The target is a DUF493 domain-containing protein from Spirochaetota.

Target sequence: MASDKPFGDAAIEFPVAFELRIIYTLASGATLEEDAMRILLASHAQPSRPMALPAPGVKYGRLSIPVTFNDSESMHAAYAALGALPCVKAVM

Starting minibinder: QEEKEFEESYAKNAKKNFKEYVKIIGEEYGLEDLYKKIIKIVKKFKKNPKLFLKYFEKVILFNQKIPFSDSSEKEEKRYLEILLELAEEIVKLQ

Co-folded model of the target and the binder:
Amino acid sequence: MASDKPFGDAAIEFPVAFELRIIYTLASGATLEEDAMRILLASHAQPSRPMALPAPGVKYGRLSIPVTFNDSESMHAAYAALGALPCVKAVM
Amino acid sequence: QEEKEFEESYAKNAKKNFKEYVKIIGEEYGLEDLYKKIIKIVKKFKKNPKLFLKYFEKVILFNQKIPFSDSSEKEEKRYLEILLELAEEIVKLQ
Repeated sequence: MASDKPFGDAAIEFPVAFELRIIYTLASGATLEEDAMRILLASHAQPSRPMALPAPGVKYGRLSIPVTFNDSESMHAAYAALGALPCVKAVM
Repeated sequence: QEEKEFEESYAKNAKKNFKEYVKIIGEEYGLEDLYKKIIKIVKKFKKNPKLFLKYFEKVILFNQKIPFSDSSEKEEKRYLEILLELAEEIVKLQ
């Protein structure tokens, strides 16, 4: 196992690309796309245009953001910063 | 050291995000039994933050392989089932 991975023996090879999923409160989510893009860019990630996904109710929205992260520390920091946004309930 | 402090903080944040995600999806689609099973198994990682981070990174590796199109009930149920299978695999390895 590569010992230079700071967070265990997981086999993620960076850069890693996937669609980030955000569940947010619709009532307070008006600036979510702008705030999320700002956070991801400040983390030196490579995000693409966010896409709203269908949601079954009226309380929560779902946002998908294709993103490439360059290393584990910046990825986890981005998850923490996104999760700190007032409207965000979960980042996956 | 500083690396260990980051691991504990990131595991806590990742676990919070994970639990909220499966809870909300489970409740919105009427999949309470499934999300509760997932949470129960993940609670077994409680004493080992590295174990949760290992699990979380396997989830990300799986996310790399799936194209997202919509979030239909069928697709979200399948995703939760995979999250459960991955958690069971992690417990068996540890």

However plausible they seem, all structures and binding effects here are computed predictions, not measurements.

## Mutant 1

Following E3V+E7D+E20D, how does the binder compare with the parent sequence, for now the starting design? It is predicted to bind comparably. In the binder's first helix, Asp7 gains a hydrogen bond to target His76, while position 3 still has no steady partner and position 20 still only grazes target Lys89 and Ala90. Binder Phe56 loses contact with target His76, possibly offsetting the gain. The parent sequence stays.

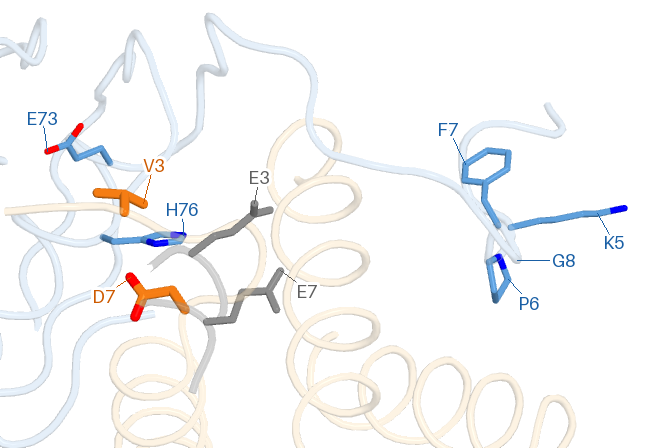
E7D and E3V, with old side chains in gray, new ones in orange, and target residues including Phe7, Glu73 and His76 in blue. Here and below, any dashes link polar atoms that lie close in one sampled model; the text goes by what most predictions agree on, which may be fewer bonds.

## Mutant 2

Is E57D an upgrade? No, the prediction is more of a sidegrade. In the binder's third helix, the shorter aspartate keeps the negative charge and rests against target Ile12 as glutamate did. A new hydrogen bond from binder Lys58 to the backbone of target Phe7 brings no clear benefit, and the substitution is set aside.

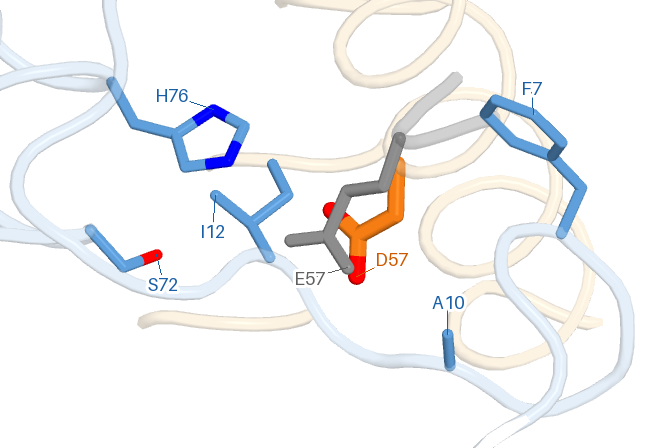
E57D with target Phe7, Ala10 and Ile12.

## Mutant 3

How does N63Q affect the binder? The mutant probably matches the parent sequence in modelled binding. Binder Asn63, in the third helix, lies against target Phe18, whereas the longer glutamine hydrogen-bonds to the backbone of target Met92. This looks like an even trade, and the asparagine stays.

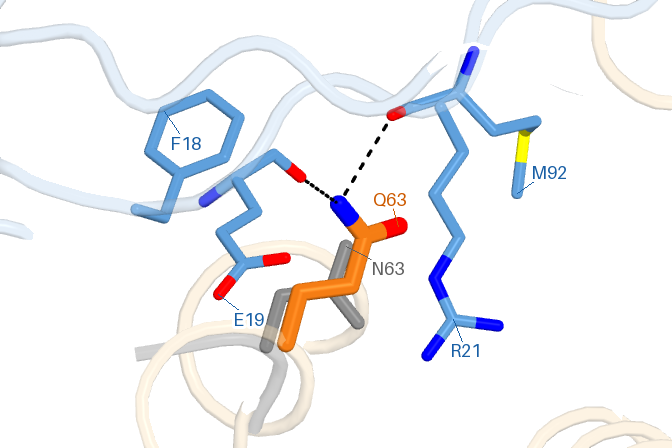
N63Q with target Phe18, Glu19, Arg21 and Met92.

## Mutant 4

After Y10N, how does binding compare with that of the parent sequence? It is predicted to be better. In the binder's first helix, Tyr10 leans on target Glu73 and His76, while Asn10 touches only the histidine. Elsewhere, binder Tyr21 reaches target Ala90, and binder Glu76 forms a salt bridge with target Arg21. That bridge also appears in mutants 1 and 2, so it is unlikely to be the whole explanation. Removing the bulky ring may let the helix settle more comfortably. This mutant becomes the parent sequence.

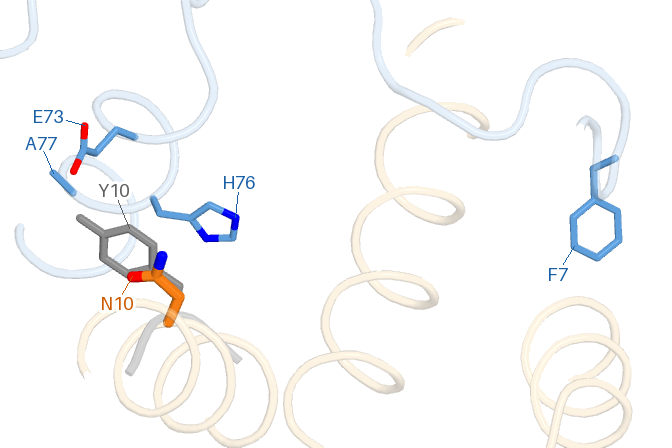
Y10N with target Glu73, His76 and Ala77.

## Mutant 5

Is N10E+N17S+I24T an upgrade? No, it is a predicted downgrade and is dropped. All three sit in the binder's first helix. Glu10 still meets target His76, and Thr24 still meets target Ile23, Tyr60 and Lys89. Ser17 keeps the hydrogen bond to the backbone of target Val91 but no longer packs against that residue. Smaller side chains at 17 and 24 may cover this largely nonpolar patch less well, though the new charge at 10 could also matter.

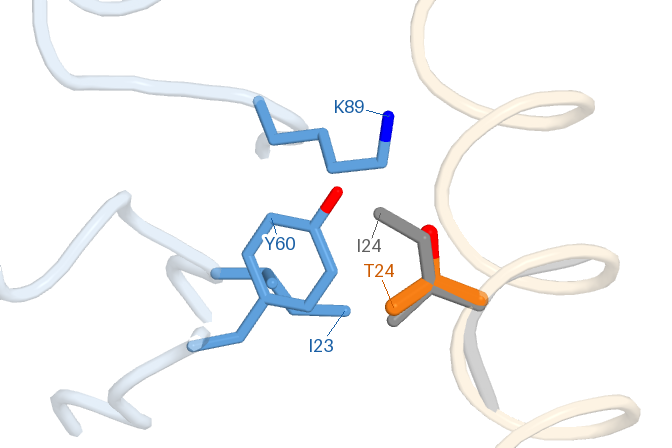
I24T with target Ile23, Tyr60 and Lys89.

## Mutant 6

What does E57D do now that the binder carries Asn10? It is again expected to match the parent sequence. Either acid touches target Ile12, suggesting that this contact tolerates a shorter side chain. Binder Tyr21 and Leu83 let go of target Ala90 and Met92, respectively, at no evident cost. The glutamate is retained.

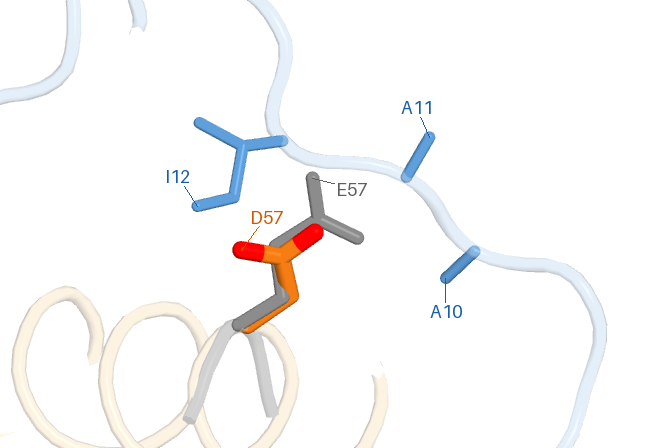
E57D with target Ala10, Ala11 and Ile12.

## Mutant 7

Following S71A, how does the binder measure up to the parent sequence? Its computed binding is comparable. Ser71, in a binder loop, touches target Leu53 and Arg62 and hydrogen-bonds to the backbone of target Pro54. Alanine has no hydroxyl and keeps only the leucine contact. The hydrogen bond seems dispensable, perhaps because water can replace it. The parent sequence is unchanged.

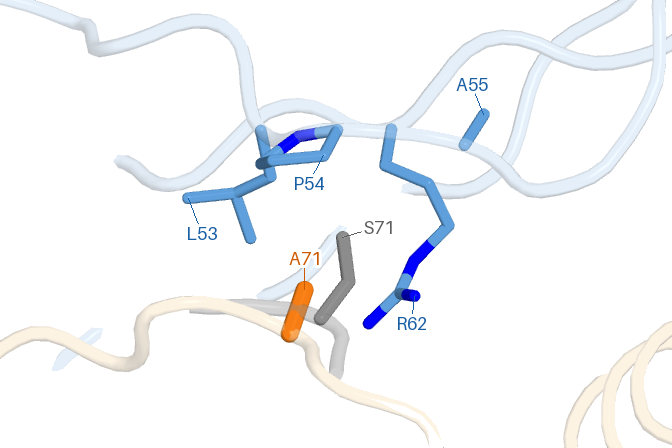
S71A with target Leu53, Pro54 and Arg62.

## Mutant 8

Does N13L+L61F+L86V amount to an upgrade? No, it is modelled as a downgrade. In the binder's first helix, Leu13 keeps contact with target Ala80 and adds target Tyr79. In the third, however, Leu61 spans target Ala10, Ala11 and Ile12, while the stiffer phenylalanine reaches only Ala10. In the fourth, the shorter Val86 loses target Phe7. A poorer fit along this target loop is a plausible cause, but no substitution is isolated, and none is kept.

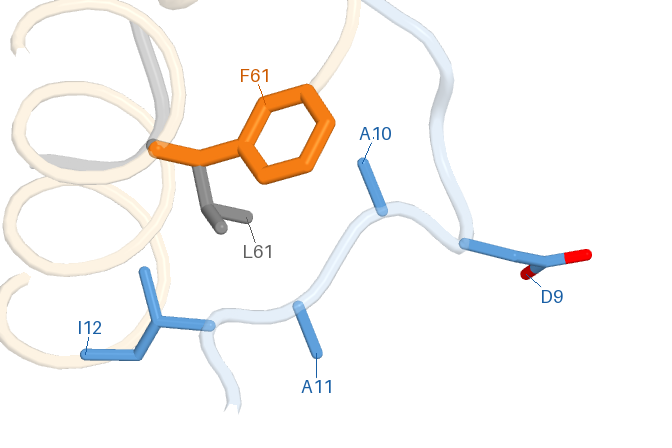
L61F with target Asp9, Ala10, Ala11 and Ile12.

## Mutant 9

How does the binder fare with E20Q? It probably equals the parent sequence in predicted binding. Charged or neutral, this first-helix side chain only brushes target Lys89 and Ala90, so the glutamate apparently gains little from having a lysine nearby. The substitution is not carried forward.

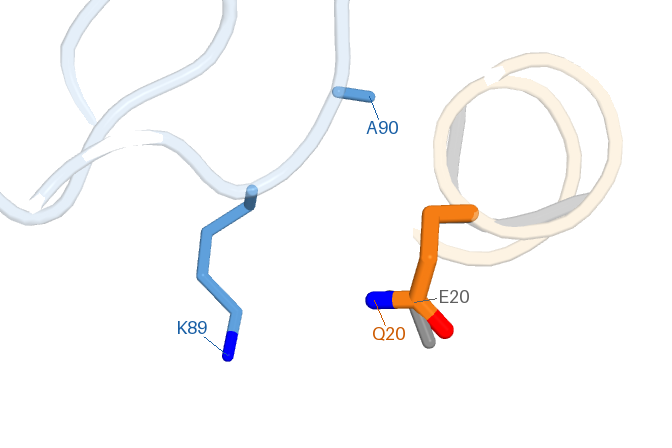
E20Q with target Lys89 and Ala90.

## Mutant 10

With Q64M in place, how does binding compare? It is predicted to be much the same. In the binder's third helix, methionine keeps glutamine's contact with target Val16 and adds target Phe18, a natural partner for a nonpolar chain. Meanwhile, binder Ile60 and Leu61 lose target Met75 and Ala11, respectively, which may cancel the benefit. The glutamine stays.

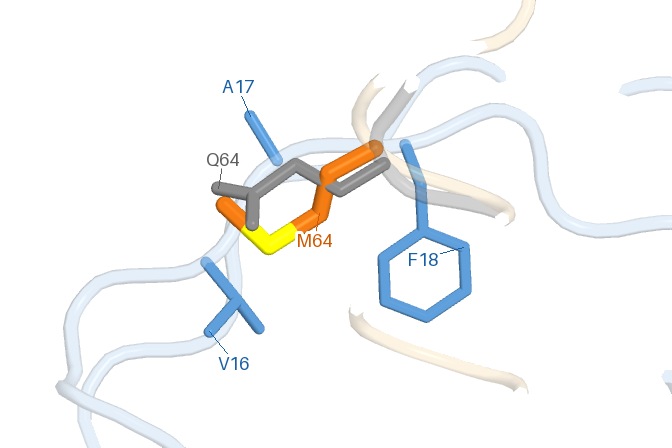
Q64M with target Val16, Ala17 and Phe18.

## Mutant 11

Is Q1S+F6Y+I25T an upgrade? Yes, a predicted upgrade, and it becomes the parent sequence. Binder positions 1 and 6 make no lasting target contact before or after. In the first helix, Ile25 rests on target Ile23, whereas Thr25, similarly branched but bearing a hydroxyl, hydrogen-bonds to target Arg62. Binder Tyr29 gives up its own bond to that arginine. The exchange is the most visible explanation, but threonine cannot take sole credit when three substitutions arrive together.

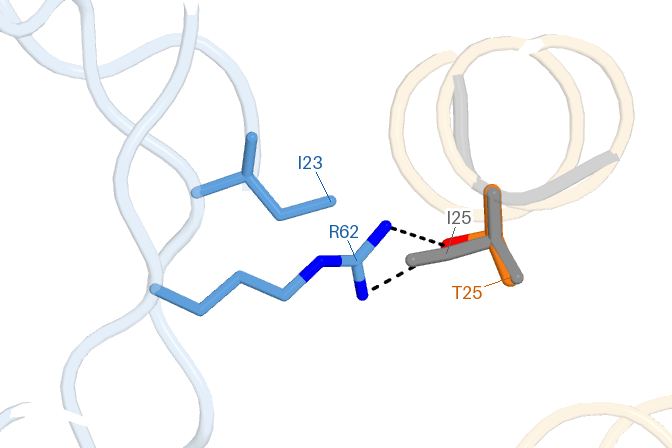
I25T with target Ile23 and Arg62.

## Mutant 12

What effect does I24F+F56N+L83I have? The mutant is expected to underperform the parent sequence by a wide margin and is discarded. Binder Phe24 keeps isoleucine's partners, target Ile23, Tyr60 and Lys89. In the binder's third helix, replacing Phe56 with asparagine removes packing against target His76 and Tyr79, leaving only a glancing touch on target Met92. In the fourth helix, Ile83 loses leucine's contact with that methionine. Lost aromatic and nonpolar packing is the likely cause, though each substitution's share is unknown.

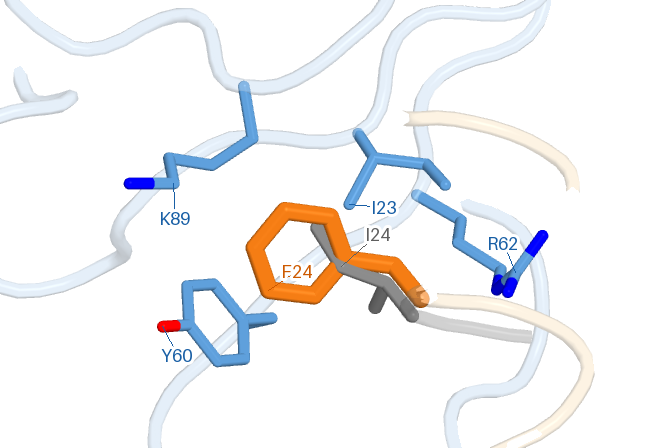
I24F with target Ile23, Tyr60, Arg62 and Lys89.

## Mutant 13

Following N63D+S71A+Y79L, how does the binder compare with the parent sequence? It is predicted to bind worse and is not kept. Binder Asn63 packs against target Phe18, but Asp63 scarcely reaches that ring or target Glu19. Binder Ala71 still touches target Leu53, and binder Leu79, in the fourth helix, still touches target Met92. Since S71A alone makes little difference in mutant 7, suspicion falls on the other two. Aspartate may be repelled by the target's glutamate, or the lost tyrosine ring may matter.

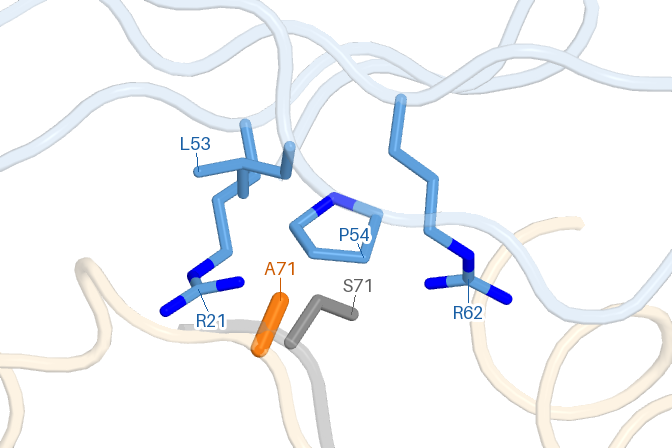
S71A with target Arg21, Leu53, Pro54 and Arg62.

## Mutant 14

Is N17K a step up? No, the prediction is a step down. Binder Asn17 nestles against target Val91 and hydrogen-bonds to its backbone. Lysine touches target Gly83, Ala90 and Val91, but bonds to the glycine's backbone instead. A short, neutral side chain bonded to the target's strand may be worth more than wider contact from a flexible, charged one that is costly to remove from water. The asparagine stays.

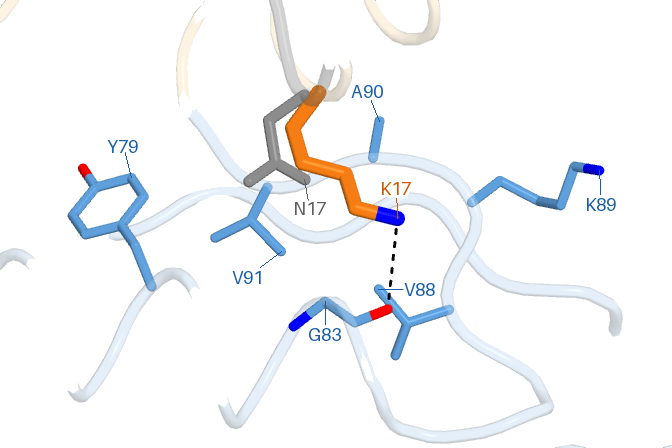
N17K with target Gly83, Ala90 and Val91.

## Mutant 15

How does N10Q affect the binder? It probably matches the parent sequence in computed binding, and is not adopted. Glutamine is one carbon longer than asparagine and meets the same target His76. Taken with Y10N, this suggests that either amide suits the position better than a large ring.

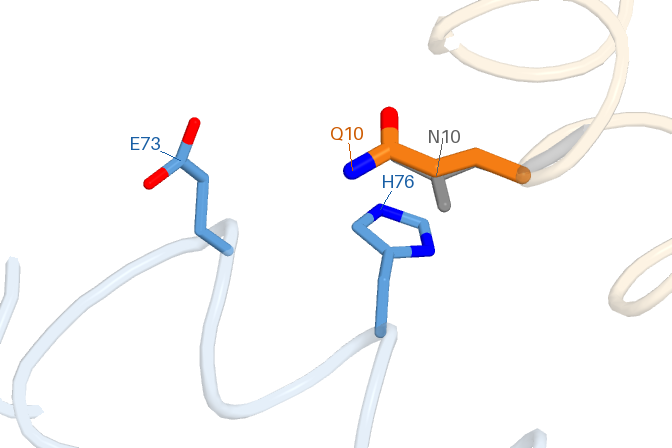
N10Q with target Glu73 and His76.

## Mutant 16

After Y21W, where does the binder stand against the parent sequence? Its predicted binding is comparable. In the first helix, tryptophan keeps tyrosine's contacts with target Ile23, Ala90 and Met92 and extends to target Arg21 and Ile22. There appears to be room for the larger ring, but the contacts do not explain why it brings no gain. The tyrosine remains.

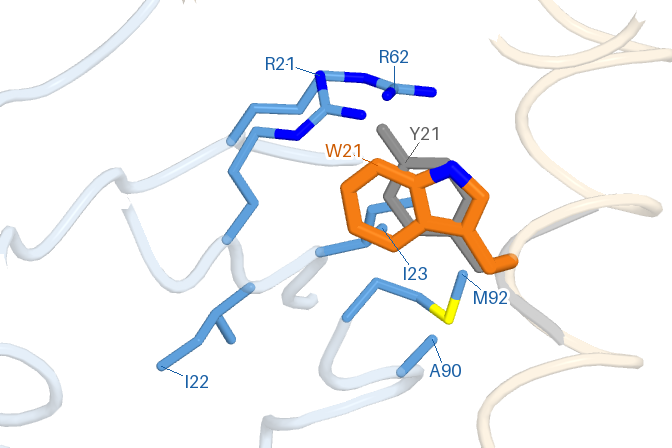
Y21W with target Arg21, Ile22, Ile23, Ala90 and Met92.

## Mutant 17

Is S71G an upgrade? No, it is modelled as a sidegrade. Serine rests on target Leu53, while glycine, lacking a side chain, only skims target Leu53 and Pro54. In the same binder loop, Phe68 loses its backbone hydrogen bond to target Glu19 and picks up target Pro66. The loop seems able to adjust at little cost, and the serine is kept.

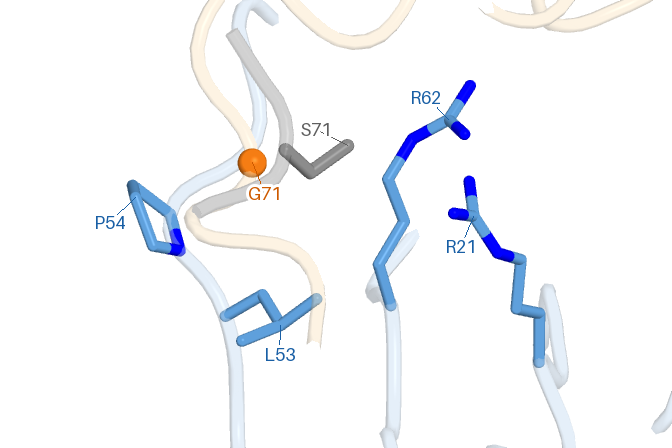
S71G with target Arg21, Leu53, Pro54 and Arg62.

## What the predictions favor

The best design overall is mutant 11, which carries Q1S+F6Y+Y10N+I25T and is predicted to bind better than the start, with a confidently modelled interface.

Final sequence: SEEKEYEESNAKNAKKNFKEYVKITGEEYGLEDLYKKIIKIVKKFKKNPKLFLKYFEKVILFNQKIPFSDSSEKEEKRYLEILLELAEEIVKLQ

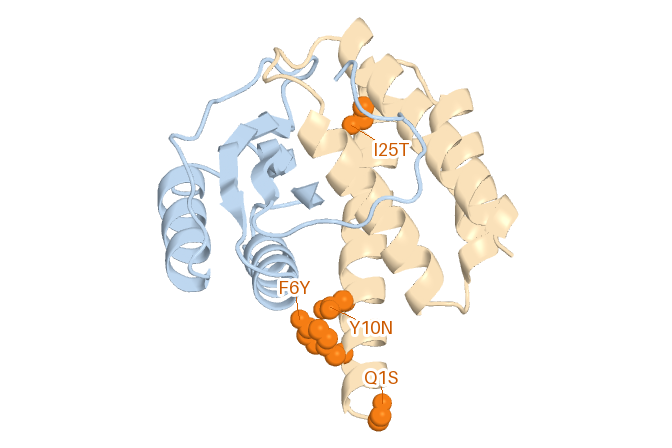
The whole final complex, with the target in pale blue, the binder in pale orange and the side chains that differ from the start as orange spheres.

The binder's first and third helices carry most of the interface. Along the first, the predictions favor an amide at position 10 beside target His76, and asparagine at 17 for the backbone of target Val91. Either tyrosine or tryptophan at 21 covers target Ile23, Ala90 and Met92, with binder Ile24 alongside. Target Arg62 takes polar partners: a hydrogen bond from binder Thr25 and salt bridges from binder Glu28 and Glu76.

Along the third helix, the favored design keeps an aromatic ring at 56 against target His76 and Tyr79, aliphatic side chains at 60 and 61 around target Ile12, and a neutral amide at 63. Binder Leu83 adds packing on target Met92. Binder positions 20, 57, 64 and 71 tolerate the single substitutions tried without improving.

The predictions argue against tyrosine at binder position 10 and lysine at 17. Less certainly, because the substitutions come in groups, they discourage polar replacements at 24 and 56, a ring at 61 and an acid at 63. Overall, they favor preserving nonpolar packing and well-placed polar groups over simply touching more of the target.